Client: The target is a glyoxalase family protein from Bacteroidota.

Target sequence: MQIKTLTPNLMVNNVAETIMYYNSILGFELVQTVPETPPYDWAMVSTDGLALMFQSVDSMKTEFKPLEQQATGGGLSFYLRVEGVEDLYEKLKGKVTVVNDLKESFYGMTEFSIQDLNGFVLTFAENLNPSVATESSKETEQN

Starting minibinder: GPLSKPEQKYKLIYLYGAYQDLIEALRKAGSSEETIAEVKQAMKEELQSFQREQARLEEEAAAQ

The two are predicted to dock like this:
Amino acid sequence: MQIKTLTPNLMVNNVAETIMYYNSILGFELVQTVPETPPYDWAMVSTDGLALMFQSVDSMKTEFKPLEQQATGGGLSFYLRVEGVEDLYEKLKGKVTVVNDLKESFYGMTEFSIQDLNGFVLTFAENLNPSVATESSKETEQN
Amino acid sequence: GPLSKPEQKYKLIYLYGAYQDLIEALRKAGSSEETIAEVKQAMKEELQSFQREQARLEEEAAAQ
Repeated sequence: MQIKTLTPNLMVNNVAETIMYYNSILGFELVQTVPETPPYDWAMVSTDGLALMFQSVDSMKTEFKPLEQQATGGGLSFYLRVEGVEDLYEKLKGKVTVVNDLKESFYGMTEFSIQDLNGFVLTFAENLNPSVATESSKETEQN
Repeated sequence: GPLSKPEQKYKLIYLYGAYQDLIEALRKAGSSEETIAEVKQAMKEELQSFQREQARLEEEAAAQ
């Protein structure tokens, strides 16, 4: 068995607003909706072959009974490896809820985190120091 | 008649996935980015065509 892809389906309060949010902050483009015109039950968006899906609270709880008591944004966070993390941080700060400011992690990634309009936490990370950061992390662990 | 909203969702997920499999195979074969862009456009057209047909069938069903 080999897993080929993973496409998260986020339970959201308003599908159309979430489409616009992800287009605005990350350039995700609409792939399709159900139904064709608002209000939407479901949508798929993508950027560079990476896809996300959004499904309304009512539609998703009807389809998946175990989710009946679930709130939006809970129990998950997303870790996105990106190119241009510093420029993204400058673009987004002041426009979105930042939950962790841009910093270099102990494992050598430059990263920051936001909370989206539905409560989902996204972390954006880039390896800007591949050789030096890795060597420092190994030395720290040995001590 | 028209597919239910969940069936429409799963059909669109299937079609999108089939095109991504094709794009992956073309990239592994060394196809140009122009060829990849043409396949992406064909995907958009097929997804849109499916959506329009479902809307048409829903209107016919509502009129009965």

Consultant: Every structure and binding outcome here is a computed prediction, with no measurement behind it.

Client: If I13L+Q51D were made in the binder, would you call the result a stronger or weaker binder?

Consultant: Weaker, by prediction. In the starting design, I13 on helix 1 rests against the target's W42 and M53. Q51 on helix 2 lies against the target's Q32 and E36 and hydrogen-bonds to its T33 backbone. The variant has no reliable pose. Leucine may fit less well, or aspartate may repel E36, but I can't separate the two. The starting design remains the incumbent.

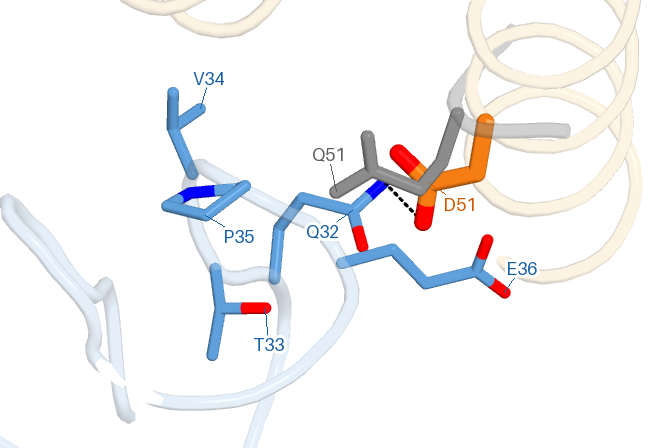
Q51D beside target residues Q32, T33 and E36, with the old side chain gray, the new one orange and the target's residues blue. Dashes in these pictures mark polar contacts in a single prediction; the text follows the consensus of the predictions, so the two can differ.

Client: How does I13Q fare compared with the incumbent?

Consultant: It is predicted to fare worse. Its placement is uncertain, so the new contacts are unknown. The target's W42 and M53 offer aromatic and hydrophobic surface, which probably suits isoleucine better than a polar amide that needs water or hydrogen-bond partners. I13 stays.

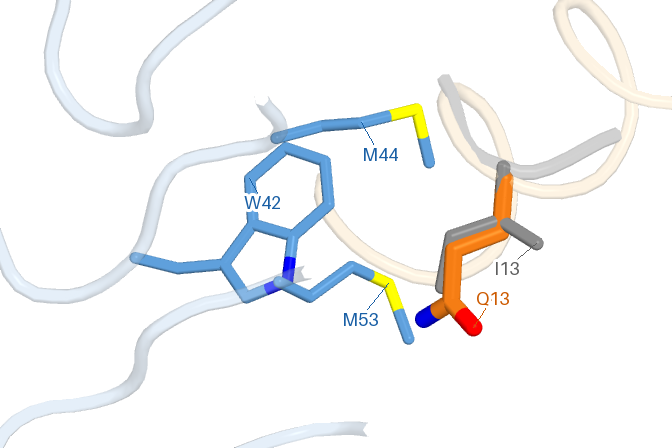
I13Q with the target's W42, M44 and M53.

Client: Is binding enhanced by Y10R+Q51H?

Consultant: No, predicted binding is diminished. The binder's Y10, on helix 1, both leans on the target's E63 and hydrogen-bonds to it. Arginine could in principle pair with that glutamate, but there is no dependable pose to show this, or to show whether histidine preserves Q51's contacts. Either change could be responsible, and neither is kept.

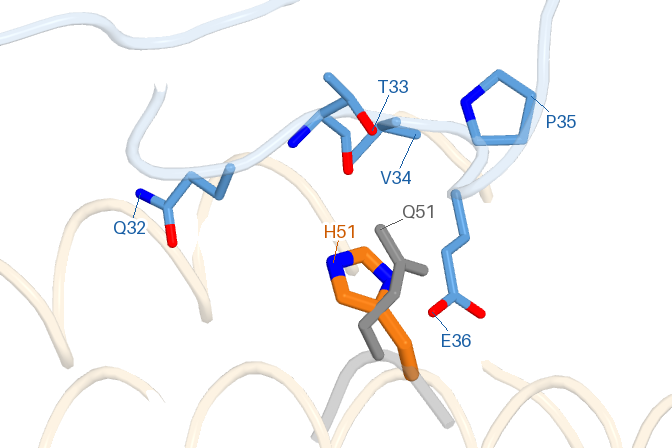
Q51H beside the target stretch from Q32 to E36.

Client: Tell me plainly whether Y16W helps or harms binding.

Consultant: Neither, really, in the predictions. On helix 1, Y16 covers the target's V31, M44 and A51, and tryptophan covers the same residues. This hydrophobic patch on the target's strands seems to accept either ring without rewarding the larger one. The incumbent keeps Y16.

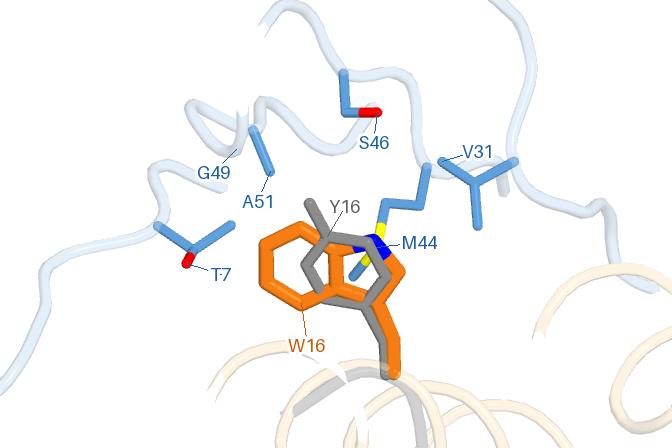
Y16W with target residues including V31, M44 and A51.

Client: Does K5R strengthen binding to the target?

Consultant: Yes, it strengthens predicted binding. K5, early in helix 1, lies against the target's V34 and P35. Arginine retains that packing and adds a salt bridge to the target's D41, probably because its long side chain and broad charged end reach the carboxylate more easily. The binder's A55 also comes into contact with the target's E36. The K5R design becomes the incumbent.

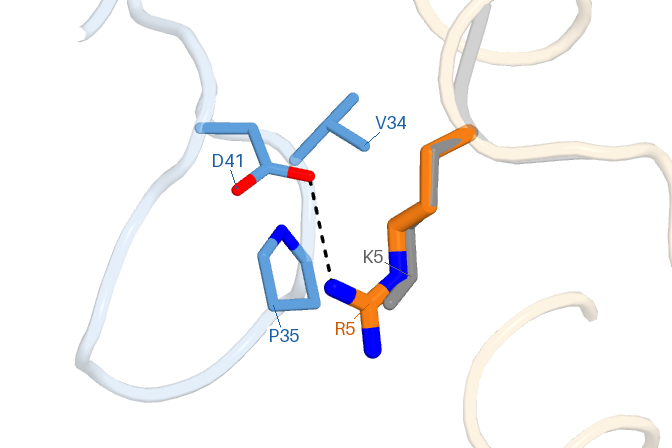
K5R with the target's V34, P35 and D41.

Client: If L12D+Q51Y were made, would the binder be stronger or weaker?

Consultant: Much weaker, as modelled. L12 on helix 1 nestles against the target's Q32 and W42. Burying a charge there would plausibly be costly, since aspartate must give up its surrounding water. However, the variant can't be placed with confidence, and this pair alone doesn't reveal what tyrosine does at binder position 51. Both changes are dropped.

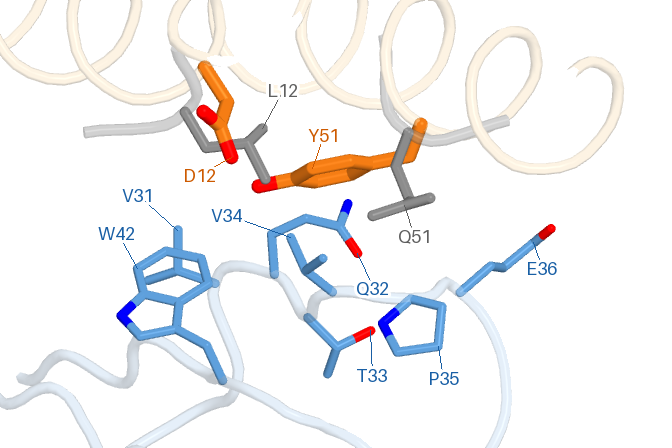
L12D+Q51Y laid onto the earlier design's pose, near target residues including Q32, E36 and W42.

Client: How does T35E fare against the incumbent?

Consultant: About equally, by prediction. Position 35 is on the binder's helix 2, and neither threonine nor glutamate makes lasting contact with the target. The added charge presumably has nothing to act on, and T35 stays.

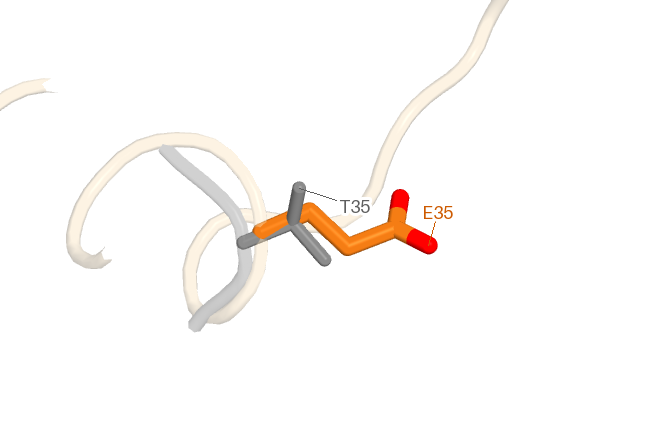
T35E, with no target residue close enough to be drawn.

Client: Is binding enhanced by K9R?

Consultant: No, it is computed to be diminished. K9 on helix 1 lies along the target's W42, hydrogen-bonds to its Q55 and forms a salt bridge with its E63. Arginine keeps the packing and the bridge but loses the bond to Q55. This suggests that the site needs lysine's geometry as well as its charge, and K9 is retained.

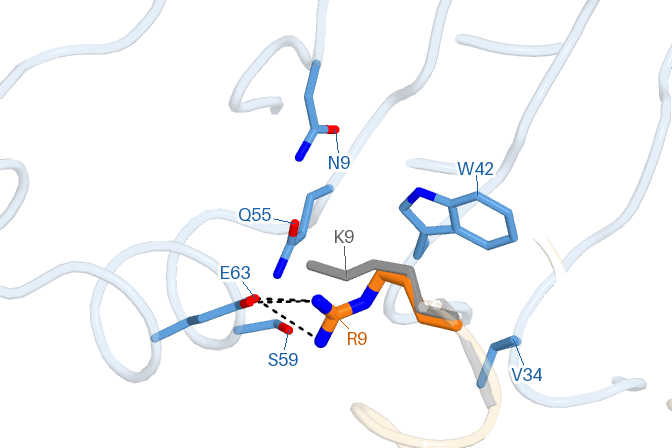
K9R with target residues including W42, Q55 and E63.

Client: Plainly, does K9N+I13V help or harm?

Consultant: It harms predicted binding greatly. Both shorter side chains still touch the target's W42, but asparagine loses Q55 and E63, and valine loses M53. On helix 2, Q51 also gives up its bond to the target's T33 backbone, and A55 its contact with E36. Insufficient reach is a likely cause, though I can't divide the loss between the changes. The incumbent stands.

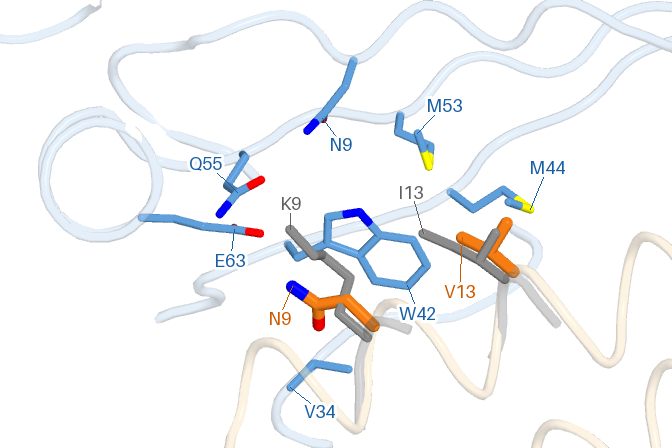
K9N+I13V with target residues including W42, M53, Q55 and E63.

Client: Does R5D+K9R strengthen binding?

Consultant: No, binding is expected to get far weaker, and neither change is kept. No trustworthy pose emerges. K9R alone costs less, so R5D appears to add damage. That makes chemical sense: it replaces the arginine paired with the target's D41 by a negative charge that could repel it.

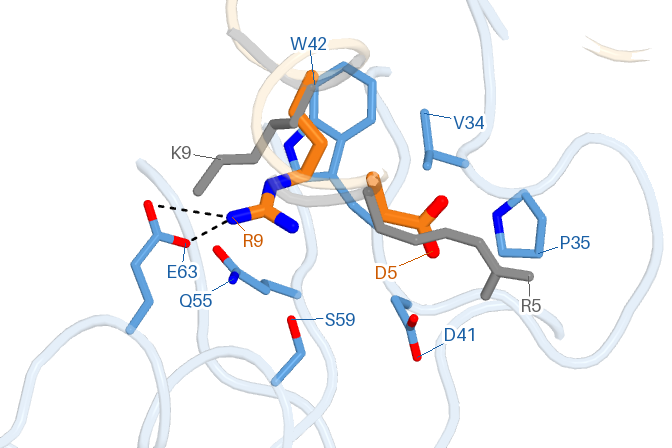
R5D+K9R with target residues including D41, W42, Q55 and E63.

Client: With Q51Y alone, would you call the binder stronger or weaker?

Consultant: Neither; the prediction is comparable to before. Tyrosine keeps the bond to the target's T33 backbone and the contact with E36, but leaves Q32. That target glutamine gains packing from the binder's L47 and a hydrogen bond with the L12 backbone, while the binder's A55 leaves E36. These shifts may cancel out. Q51 stays, and L12D now looks like the main problem in L12D+Q51Y.

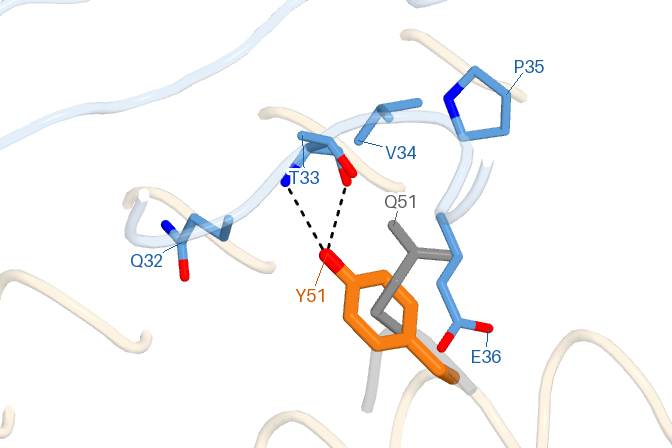
Q51Y with target residues Q32 through E36.

Client: Briefly, how does K9E+L47V fare?

Consultant: Far worse in the predictions, with no reliable pose. Glutamate puts a negative charge where K9 pairs with the target's E63, so repulsion is plausible. L47 on helix 2 bonds through its backbone to the target's Q32, and valine, which is less suited to helices, might disturb that. Their shares are unknown, and the incumbent is unchanged.

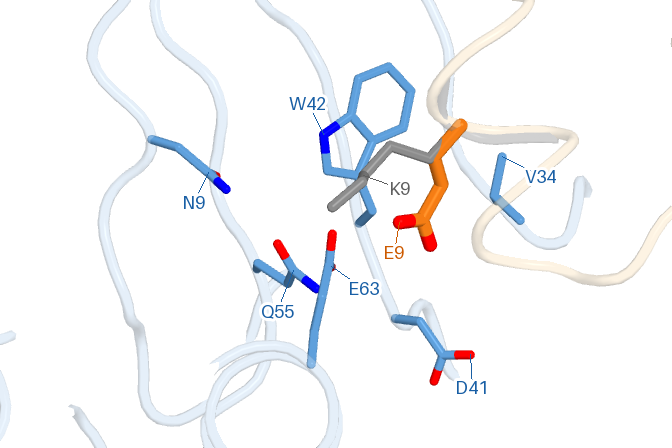
K9E with target residues including W42, Q55 and E63.

Client: Is binding enhanced by K44I?

Consultant: No, it is essentially unaltered as modelled. The binder's K44, on helix 2, only grazes the target's E29, and isoleucine makes no persistent contact. Those opposite charges apparently contribute little at such a marginal contact. K44 stays.

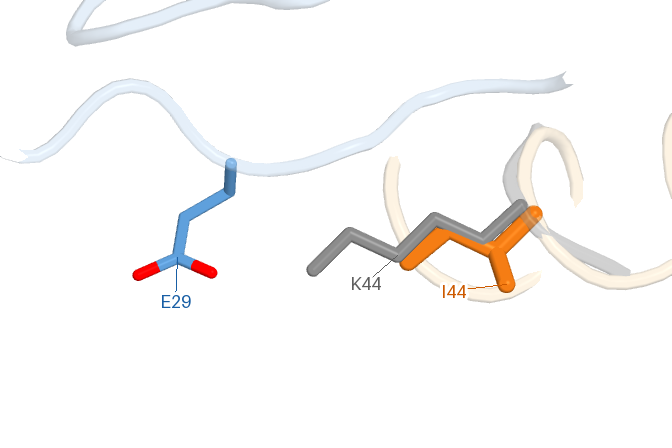
K44I near the target's E29.

Client: Tell me whether L12M helps or harms.

Consultant: Neither, really, by prediction. Methionine preserves leucine's contacts with the target's Q32 and W42 and also reaches V34. A flexible hydrophobic chain seems acceptable here, but the extra contact brings no clear benefit, so L12 is retained.

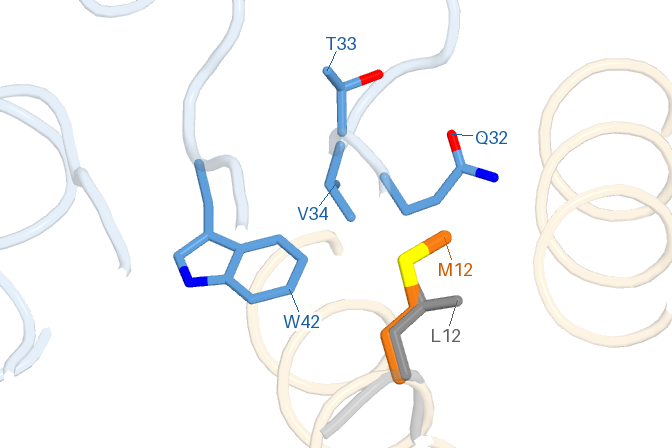
L12M with the target's Q32, T33, V34 and W42.

Client: Does L12F+Q51Y strengthen binding?

Consultant: No, predicted binding gets much weaker. Phenylalanine still meets the target's Q32 and W42. Tyrosine lies against Q32 and E36 without the T33 backbone bond, and the binder's A55 loses E36. Since Q51Y alone is neutral, suspicion falls on L12F or the combination. A rigid ring may fit poorly where leucine and methionine are accepted, though the contacts hardly explain so large a drop. Neither change is kept.

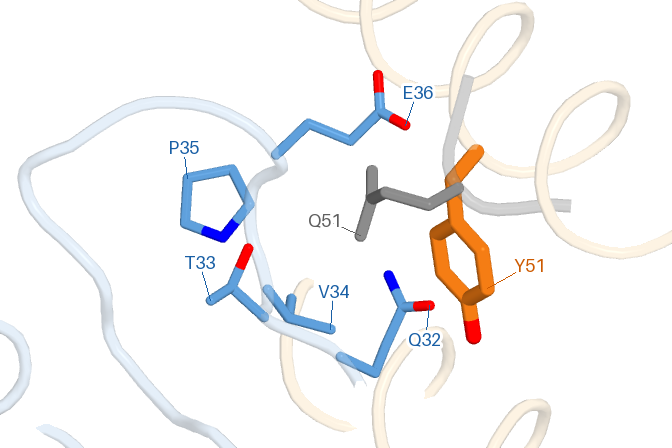
Q51Y alongside target residues including Q32, T33 and E36.

Client: Would Y10N+Y16L make a stronger or weaker binder?

Consultant: Weaker, as computed. Asparagine still hydrogen-bonds to the target's E63 but lacks the ring's packing. Leucine keeps the target's V31 and M44 and trades A51 for Q32.

Elsewhere, the binder's R5, P6 and K9 gain packing against the target's D41, E63 and Q55 respectively. However, K9 loses its hydrogen bond to Q55, and the binder's L12 and Q51 part from W42 and Q32 respectively. Removing the rings may reseat the binder, though neither change is isolated. Both tyrosines stay.

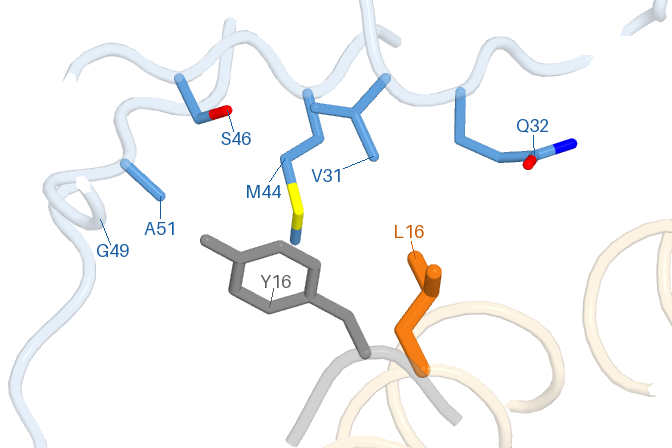
Y16L with target residues including V31, Q32, M44 and A51.

Client: How does Q51T+R52S fare compared with the incumbent?

Consultant: It is predicted to fare better. Threonine keeps contact with the target's Q32 and E36 while giving up the T33 backbone bond. Next to it on helix 2, R52 only brushes E36, whereas serine hydrogen-bonds to it. The binder's Q48 also gains hydrogen bonds to Q32 and E36. Smaller side chains may let this polar network form, but the credit belongs to the pair. Both join K5R in the incumbent.

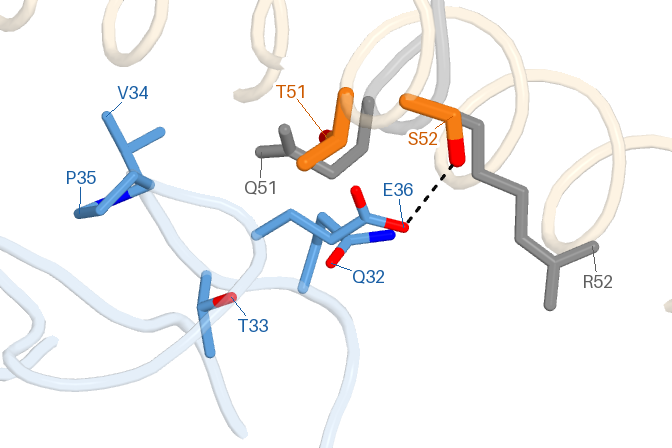
Q51T+R52S beside target residues Q32 through E36.

Client: Is binding enhanced by L47A?

Consultant: No, expected binding is diminished. Alanine touches the target's Q32, but the hydrogen bonds to Q32 from the binder's position 47 backbone and from Q48 both disappear. Although leucine's bond comes from its backbone, its side chain may help hold this part of helix 2 in position. L47 stays.

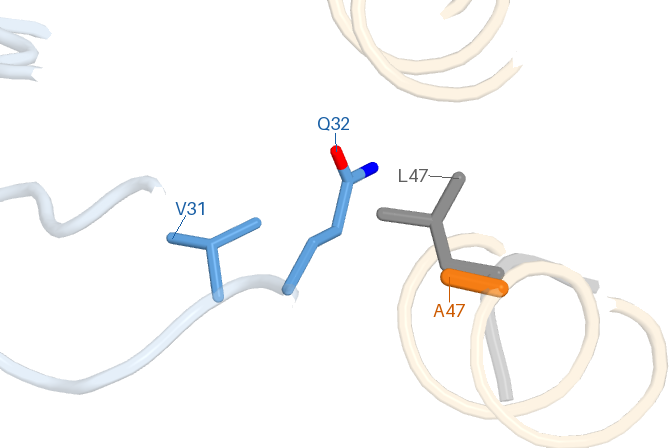
L47A with the target's V31 and Q32.

Client: Does P6V help or harm?

Consultant: Neither, really, in the predictions. P6, near the start of helix 1, has no stable contact with the target. Valine reaches the target's E63, but a small hydrophobic group against a charged residue seems to add little. P6 stays.

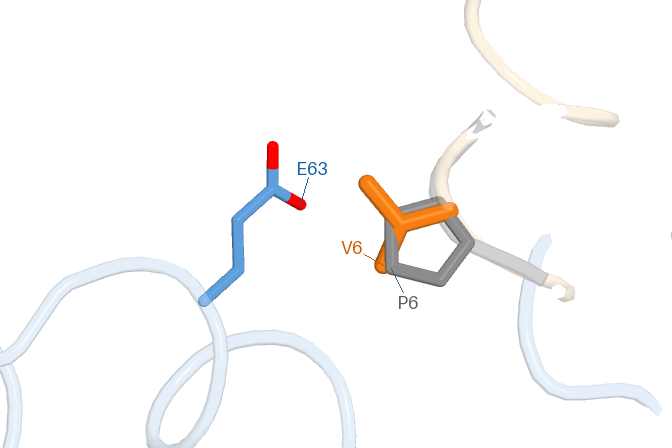
P6V near the target's E63.

Client: Which design is best overall?

Consultant: The one carrying K5R+Q51T+R52S. It is predicted to bind far better than the starting design, and its interface is modelled with confidence.

Its sequence is: GPLSRPEQKYKLIYLYGAYQDLIEALRKAGSSEETIAEVKQAMKEELQSFTSEQARLEEEAAAQ

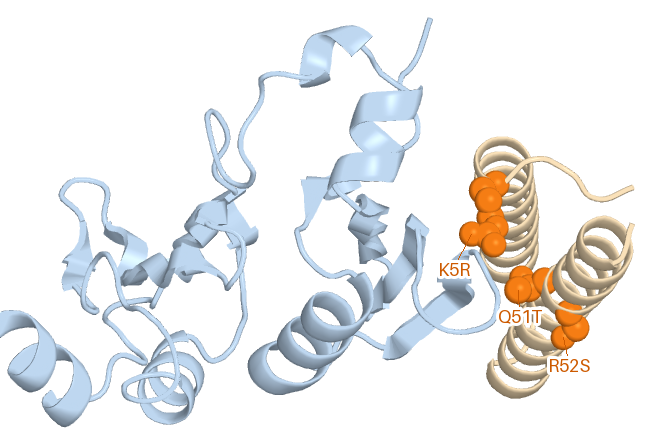
The whole final complex, with the target pale blue, the binder pale orange and the side chains that differ from the start as orange spheres.

Client: What does this target want from a binder?

Consultant: On helix 1, the predictions favor specific positive side chains: arginine at 5 to reach the target's D41, and lysine at 9 to engage its W42, Q55 and E63. They favor leucine or methionine at 12 and isoleucine at 13 around the target's W42, with tyrosine or tryptophan at 16 over its V31, M44 and A51. The favored design also keeps Y10 against the target's E63. The binder's Q8 touches the target's V34 and its D21 pairs with the target's K4, though no change tests either.

On helix 2, they favor L47 and the small polar pair T51 and S52, which work with Q48 and A55 along the target's Q32 and E36. Changes at binder positions 6, 35 and 44 show no predicted gain.

The predictions argue against arginine at 9, glutamine at 13 and alanine at 47. With less certainty, because the evidence comes from paired changes, they also argue against acidic residues at 5, 9 or 12, phenylalanine at 12, shortening 9 and 13 together, and removing the rings at both 10 and 16.